A glutamate stands out from one helix of YmfJ, an uncharacterized protein of Bacillus subtilis, placing a negative charge right beside a hydrophobic patch of leucine, isoleucine and methionine. This mixed surface is the site for a nanobody (VHH), whose variants we compare one at a time with the best so far, called the working design. Nothing here has been measured: the structures and the effects on binding are all computed predictions.

The target sequence is: MSVLENWDSWKNFLGDRLNYAQDKGMSQDTITDLATEIGSYLANEVESKNEQEKVLADLWSVASKDEQHAIANMMVKLVENNSTH

The starting nanobody is: QWQLVESGGGLVQAGGSLRLSCTASGFTFTILAIGWYRQTAGNEREWVAFISKSDRINYADSVKGRFTISRDNAKNTVYLQMNSLKPEDTAVYYCAAIGINEESLTFYWGQGTPVTVSS

Numbering runs sequentially along each chain and follows no antibody scheme. In the starting model, that glutamate, target Glu37, accepts hydrogen bonds from Ser52 and Ser54 in the binder's CDR2, while binder Asn58 bonds to target Asp33. Binder Leu32, Ile98 and Ile100 together cover target Met26, Leu34, Ile38 and Tyr41. Binder Trp47 and Phe50 lie against target Met26 and Thr30, and in CDR3, Leu105 and Phe107 reach target Arg17 and Tyr20, respectively.

The mutation E102P, in CDR3, leaves predicted binding about the same. The glutamate rests against target Val46, whereas proline only grazes that residue, Tyr41 and the target's N-terminal segment. Little seems to depend on this glutamate side chain, and the starting sequence remains the working design.

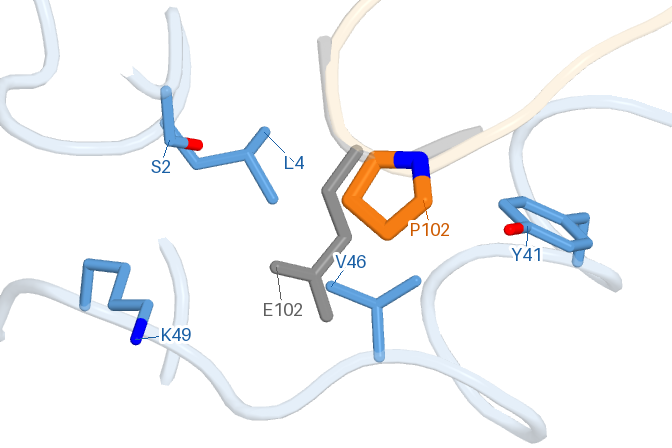
E102P is shown with the old side chain in gray, the new one in orange, and target Ser2, Leu4, Tyr41, Val46 and Lys49 in blue. Each close-up shows one of several predicted models, with close polar atoms joined by dashes; only those that persist from model to model count as bonds in the text.

With A33M in CDR1 and I57T in CDR2, predicted affinity increases, and this variant becomes the working design. Binder Ala33 has no steady contact, but methionine reaches target Thr30, Asp33 and Leu34. Position 57 stays off the target with either residue. Elsewhere, binder Glu102 and Glu103 gain hydrogen bonds to target Tyr41 and Val3, and binder Phe107 leaves target Met26. A long, flexible, nonpolar side chain filling unused space is the likeliest explanation, although the two mutations are not tested separately.

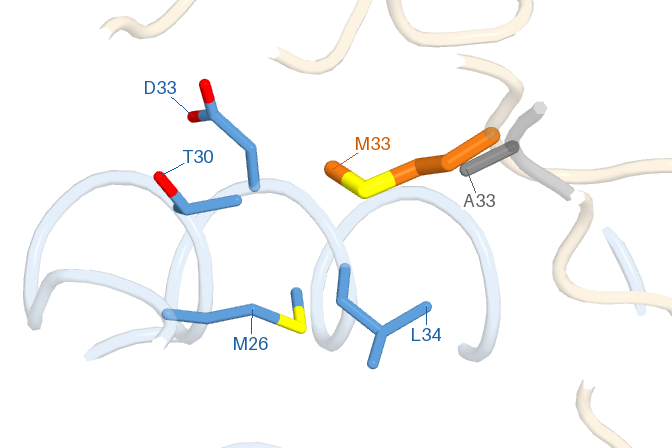
A33M is shown with target Met26, Thr30, Asp33 and Leu34.

T57K makes no appreciable difference to the modelled interaction and is not kept. Neither threonine nor lysine holds a contact with the target, which may be why adding a charge here matters so little.

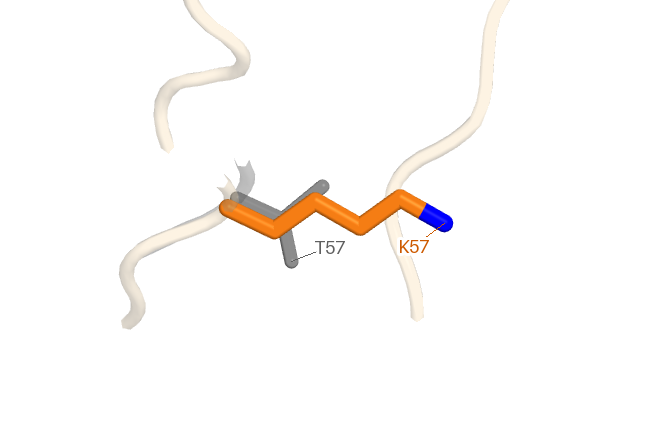
T57K is shown with no target residue close enough to draw.

Combining K53H and R56Y in CDR2 makes predicted binding weaker, so both are dropped. Histidine, like lysine, only brushes target Glu37, and tyrosine lies against target Asp33 and His69 just as arginine does. Binder Met33 loses its contact with target Asp33, and binder Leu105 its packing against target Arg17. Since the mutated positions keep their neighbours, charge is a plausible cause: two basic residues disappear from beside an acidic stretch of helix.

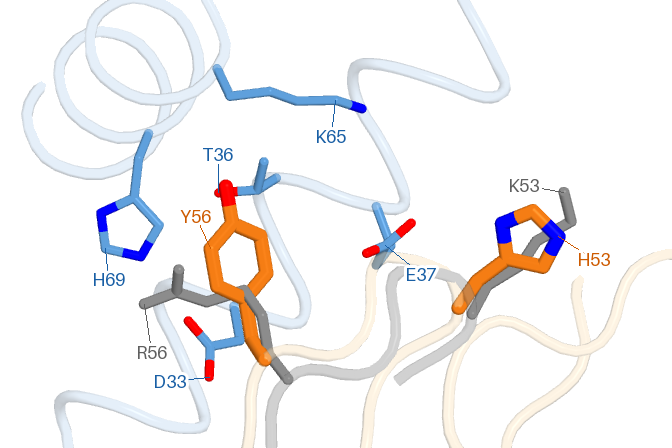
R56Y and K53H are shown with target Asp33, Thr36, Glu37, Lys65 and His69.

For T30I, M33L and I34E together, the predicted effect is negative, and the working design stands. Binder position 30 touches target Tyr41 either way. Leucine at 33 keeps target Leu34 but no longer reaches target Thr30 or Asp33, and binder Ser52 loses its hydrogen bond to target Glu37. Binder position 34 makes no steady contact, but it usually points into a nanobody's core, where glutamate would be costly. Either the shorter reach or a buried charge could account for the loss.

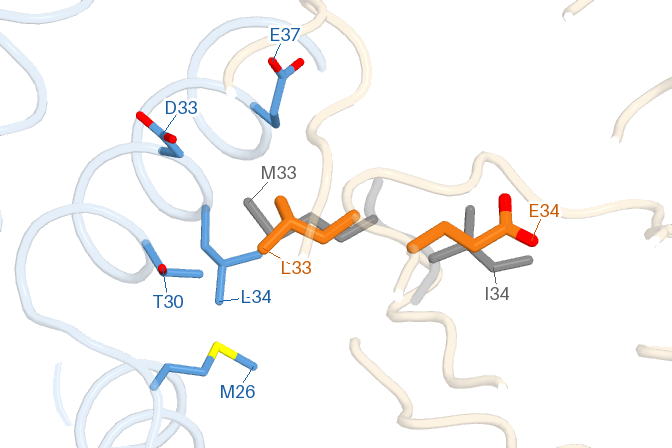
M33L and I34E appear with target Met26, Thr30, Asp33, Leu34 and Glu37.

Predicted affinity holds roughly level under S52N and S54H, and neither is carried forward. Asparagine and histidine both hydrogen bond to target Glu37, as the serines do, although the bond from the backbone of binder residue 54 is lost. The carboxylate appears to accept more than one kind of donor.

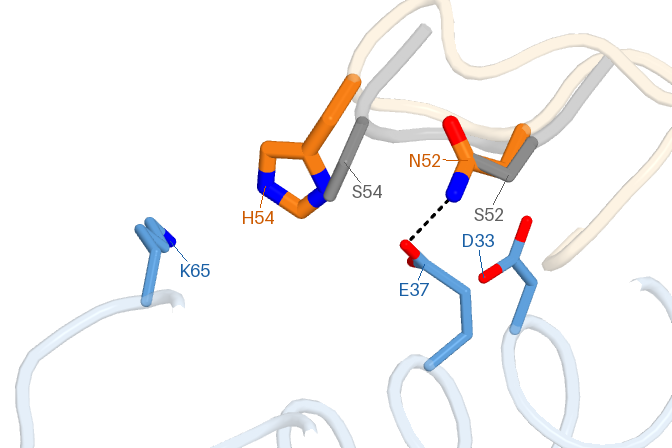
S52N and S54H are drawn with target Asp33, Glu37 and Lys65.

E102P, now in the design carrying Met33, again has a neutral predicted effect and is not adopted. A backbone hydrogen bond to target Tyr41 gives way to one with target Ser2. Binder Glu103 lets go of target Ser2 and Val3, while binder Phe107 gains target Ala21 and Met26, so gains and losses may cancel.

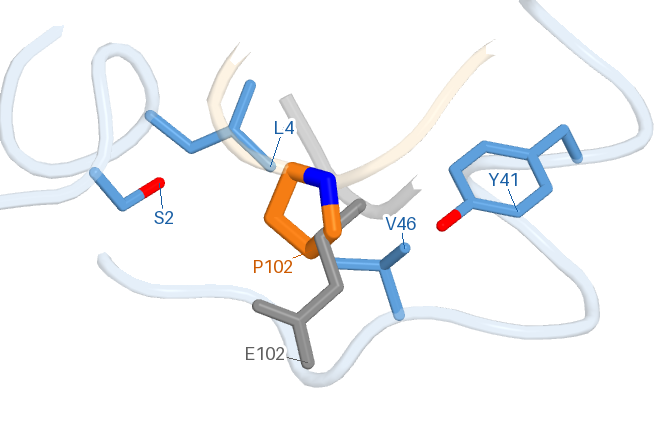
E102P is shown with target Ser2, Leu4, Tyr41 and Val46.

When D55G, E102P and T106N come together, the modelled interaction gets slightly stronger, and all three enter the working design. Binder position 55 remains without steady contact, Pro102 loses the backbone bond to target Tyr41, and Asn106 just skims target Arg17. Binder Glu103 and Phe107 shift as they do with E102P alone. Because proline by itself is neutral, the other mutations probably contribute, but the contacts do not show how.

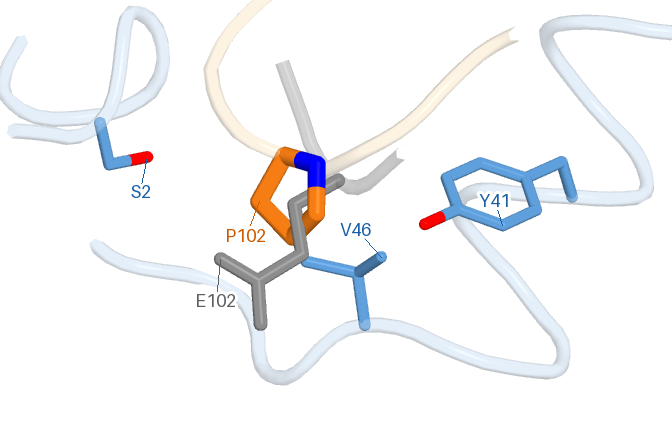
E102P appears with target Ser2, Tyr41 and Val46.

The pair F29E and S54G leaves predicted binding essentially unchanged and is set aside. Binder position 29, in CDR1, has no steady contact before or after. Glycine at 54 gives up the serine hydroxyl's bond to target Glu37 but retains the backbone bond, suggesting that this hydroxyl is dispensable.

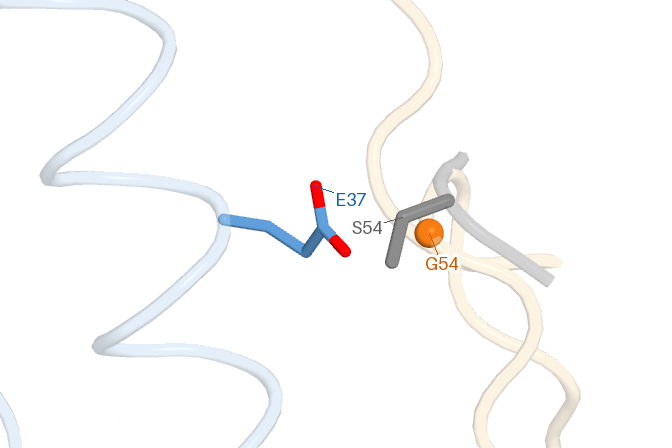
S54G is shown beside target Glu37.

S52Y with E103Y is expected to have little effect on affinity, and the working design stays as it is. Binder Tyr52 trades the hydrogen bond to target Glu37 for one to the backbone of target Thr30, and spreads over target Asp33, Leu34 and Glu37. Binder Tyr103 settles against target Met1. Meanwhile binder Met33 loses its contacts, so the ring at 52 seems to take over surface that was already covered.

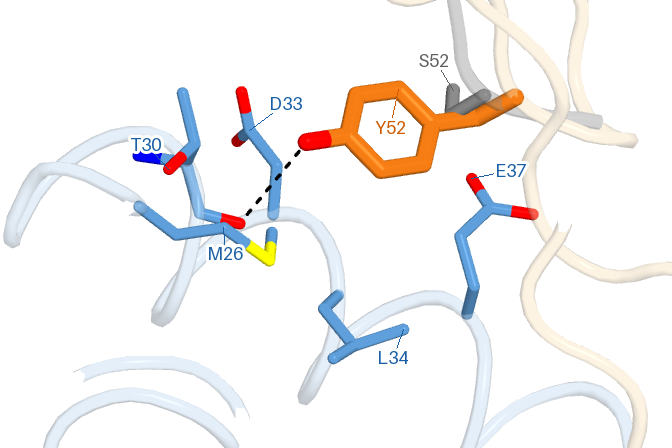
S52Y is drawn with target Met26, Thr30, Asp33, Leu34 and Glu37.

After N58T, predicted affinity is much the same, so asparagine stays. Asparagine hydrogen bonds to target Asp33, whereas threonine bonds to target Thr30 and also touches target Asp29. One polar contact apparently substitutes for another.

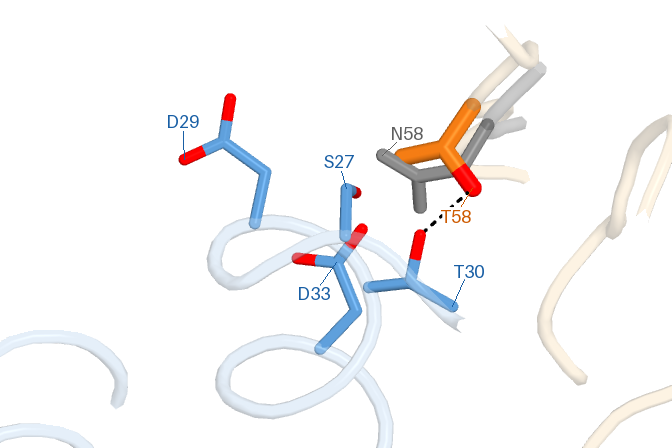
N58T is shown with target Ser27, Asp29, Thr30 and Asp33.

The predicted effect of F29D is negligible, and it is not retained. Neither side chain engages the target. As with glutamate earlier, an acid at this binder position seems to offer the interface nothing.

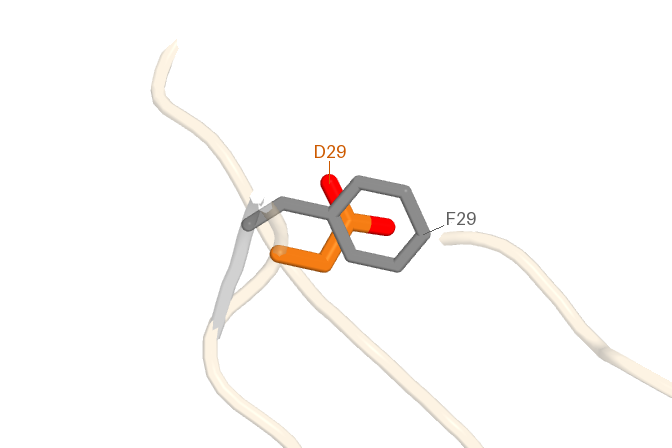
F29D appears with no target residue near enough to draw.

Together, S54H, E103K and L105T are expected to reduce affinity, and none is kept. Binder His54 preserves the hydrogen bonding to target Glu37, and Lys103 makes only a glancing contact with target Arg17. Binder Leu105 lies against target Arg17 and Ile38; threonine leaves Ile38, touches target Tyr20 and bonds to the backbone of target Asp16 and Arg17. Binder Ile100 also loses target Ile38, and binder Phe107 loses target Met26. The new polar contacts probably fail to repay this loss of hydrophobic cover by CDR3.

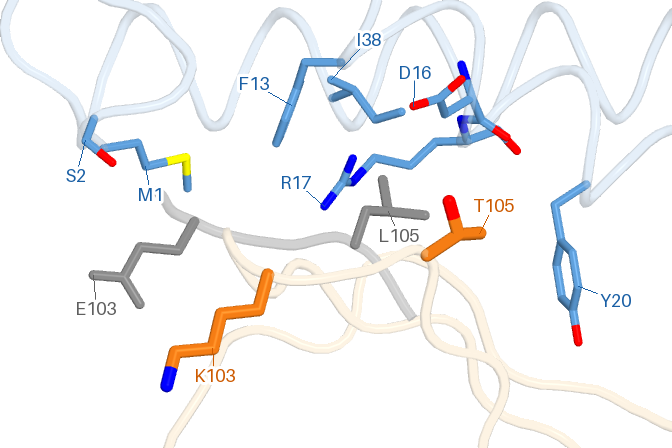
L105T and E103K are shown with target residues including Asp16, Arg17, Tyr20 and Ile38.

With S54G and G99A, predicted binding is slightly stronger, and this variant is the new working design. Binder Gly54 again holds target Glu37 through its backbone alone, and position 99 has no steady contact as glycine or alanine. The contacts do not explain the gain. Alanine might stiffen CDR3, but it is never tested alone.

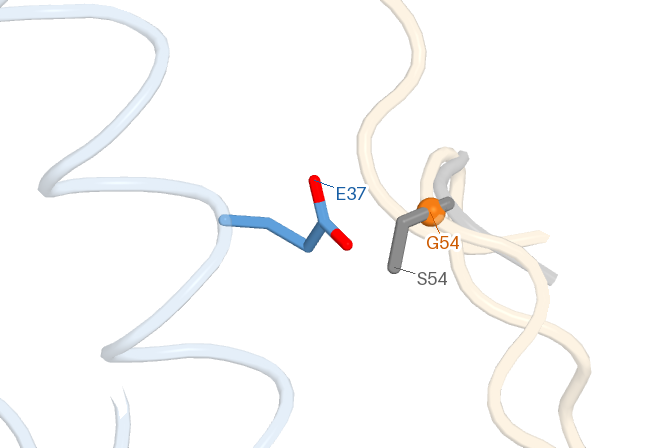
S54G is drawn next to target Glu37.

F107W is expected to enhance affinity slightly and joins the working design. Tryptophan keeps the phenylalanine's contacts with target Tyr20, Ala21 and Met26, though not Lys24, and binder Leu105 slips off target Ile38. The small gain belongs to this single mutation. No new partner accounts for it, but the broader ring may cover the same nonpolar patch more fully.

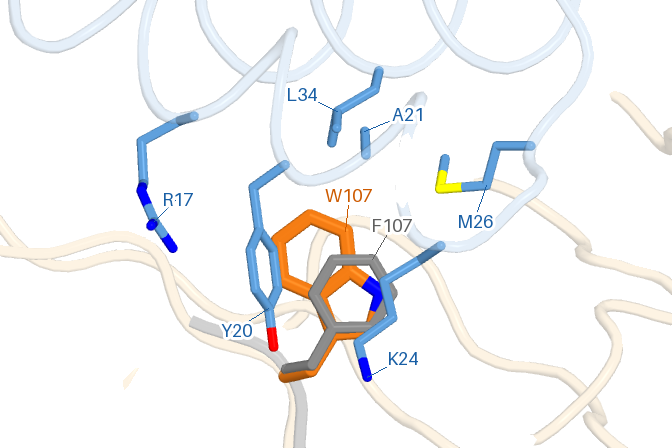
F107W is shown with target Arg17, Tyr20, Ala21, Lys24, Met26 and Leu34.

Under F50Q and N58S, the modelled interaction gets weaker, and the pair is discarded. Glutamine still touches target Thr30 but lacks the phenylalanine's contact with target Met26. Serine at 58 bonds to target Thr30 in place of Asp33, and binder Ser52 comes away from target Glu37. Since threonine at 58 makes a similar switch without penalty, the missing aromatic ring is the more likely cause.

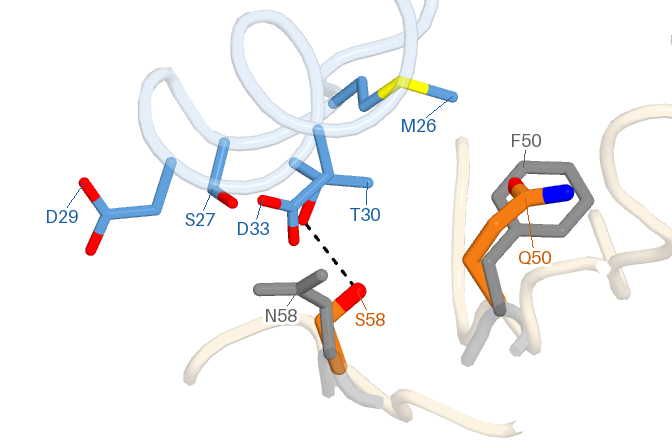
N58S and F50Q appear with target Met26, Ser27, Asp29, Thr30 and Asp33.

With G54H and L105K, predicted affinity decreases sharply, and the working design is unchanged. Histidine adds packing and a side-chain hydrogen bond at target Glu37. Lysine, however, loses both the packing and the backbone bond that leucine makes with target Arg17, and finds no other steady partner. Histidine at 54 is tolerated alongside S52N, so suspicion falls on the lysine, whose positive charge may be repelled by the arginine.

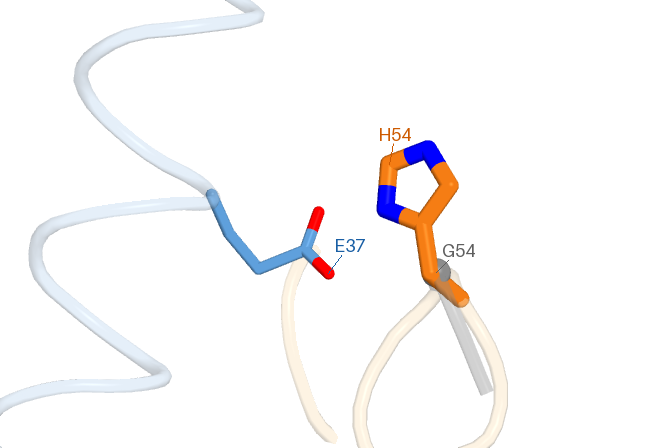
G54H is shown with target Glu37.

N58H scarcely moves predicted binding and is not taken up. Histidine preserves the contact with target Thr30 and the hydrogen bond to target Asp33, against which it also leans. It appears to do the same job as asparagine.

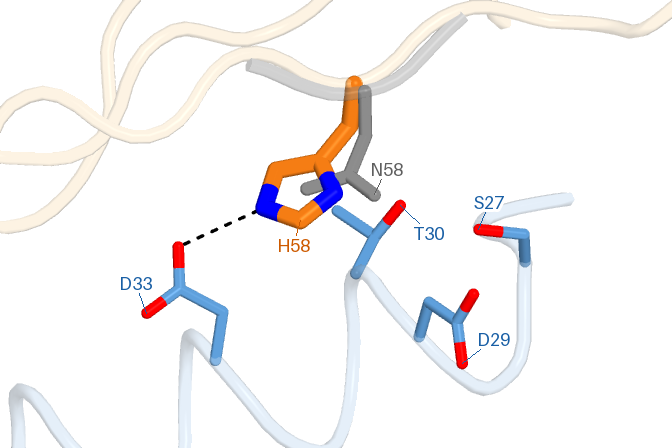
N58H is drawn with target Ser27, Asp29, Thr30 and Asp33.

The combination of T30I, P102E and W107F leaves the modelled interaction about as strong as before and is not kept. Binder Ile30 touches target Tyr41 as threonine does. Binder Glu102 forms hydrogen bonds with target Ser2, Val3 and Tyr41, and binder Phe107 regains target Lys24. Small gains could be offsetting the loss of tryptophan, but the extra hydrogen bonds bring no net predicted benefit.

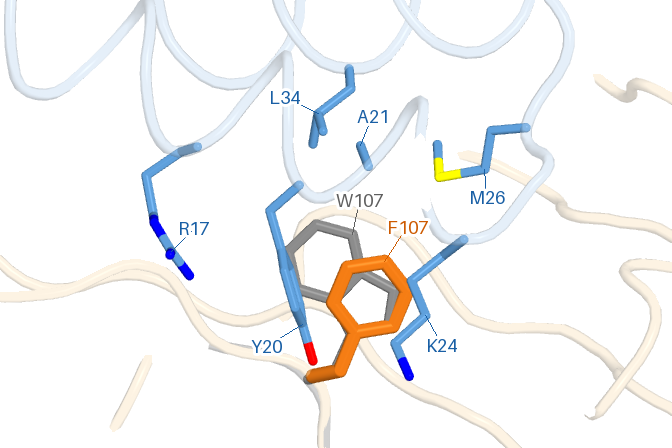
W107F appears with target Arg17, Tyr20, Ala21, Lys24, Met26 and Leu34.

The best design overall is the one completed by F107W. It carries A33M, S54G, D55G, I57T, G99A, E102P, T106N and F107W, its interface is modelled with confidence, and its predicted binding is far stronger than that of the start.

Its sequence is: QWQLVESGGGLVQAGGSLRLSCTASGFTFTILMIGWYRQTAGNEREWVAFISKGGRTNYADSVKGRFTISRDNAKNTVYLQMNSLKPEDTAVYYCAAIAINPESLNWYWGQGTPVTVSS

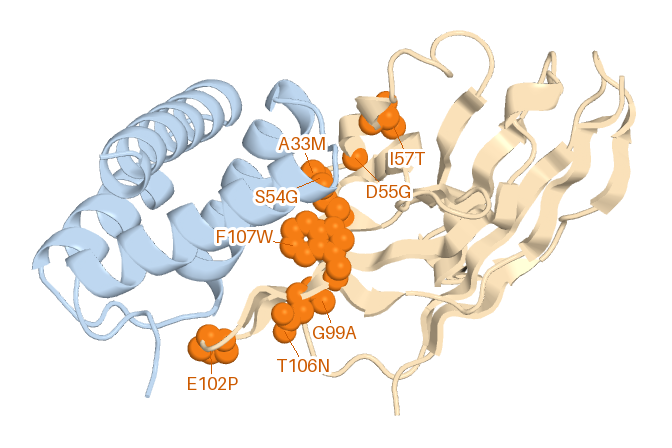
The whole final complex is shown with the target in pale blue, the binder in pale orange, and side chains that differ from the start as orange spheres.

Against this target, the predictions favor a broad hydrophobic centre with polar partners for the acidic residues beside it. Binder Leu32, Trp47, Phe50, Ile98 and Ile100 cover the surface running from target Met26 to Tyr41. Position 33 appears best served by a long nonpolar side chain such as methionine, 107 by a large aromatic ring over target Tyr20, Ala21 and Met26, and 105 by leucine against target Arg17. Facing target Asp33 and Glu37, the favored arrangement has hydrogen bond donors at binder positions 52 and 58, a backbone donor at 54, and Arg56, which forms salt bridges with both acids in the final model.

The predictions show little preference among the residues tried at binder positions 29, 57 and 102. They argue against a polar or positive residue at 105, loss of the ring at 50, removal of the basic pair at 53 and 56, and a shorter side chain at 33 combined with an acid at 34, though each of these warnings rests on variants with more than one mutation.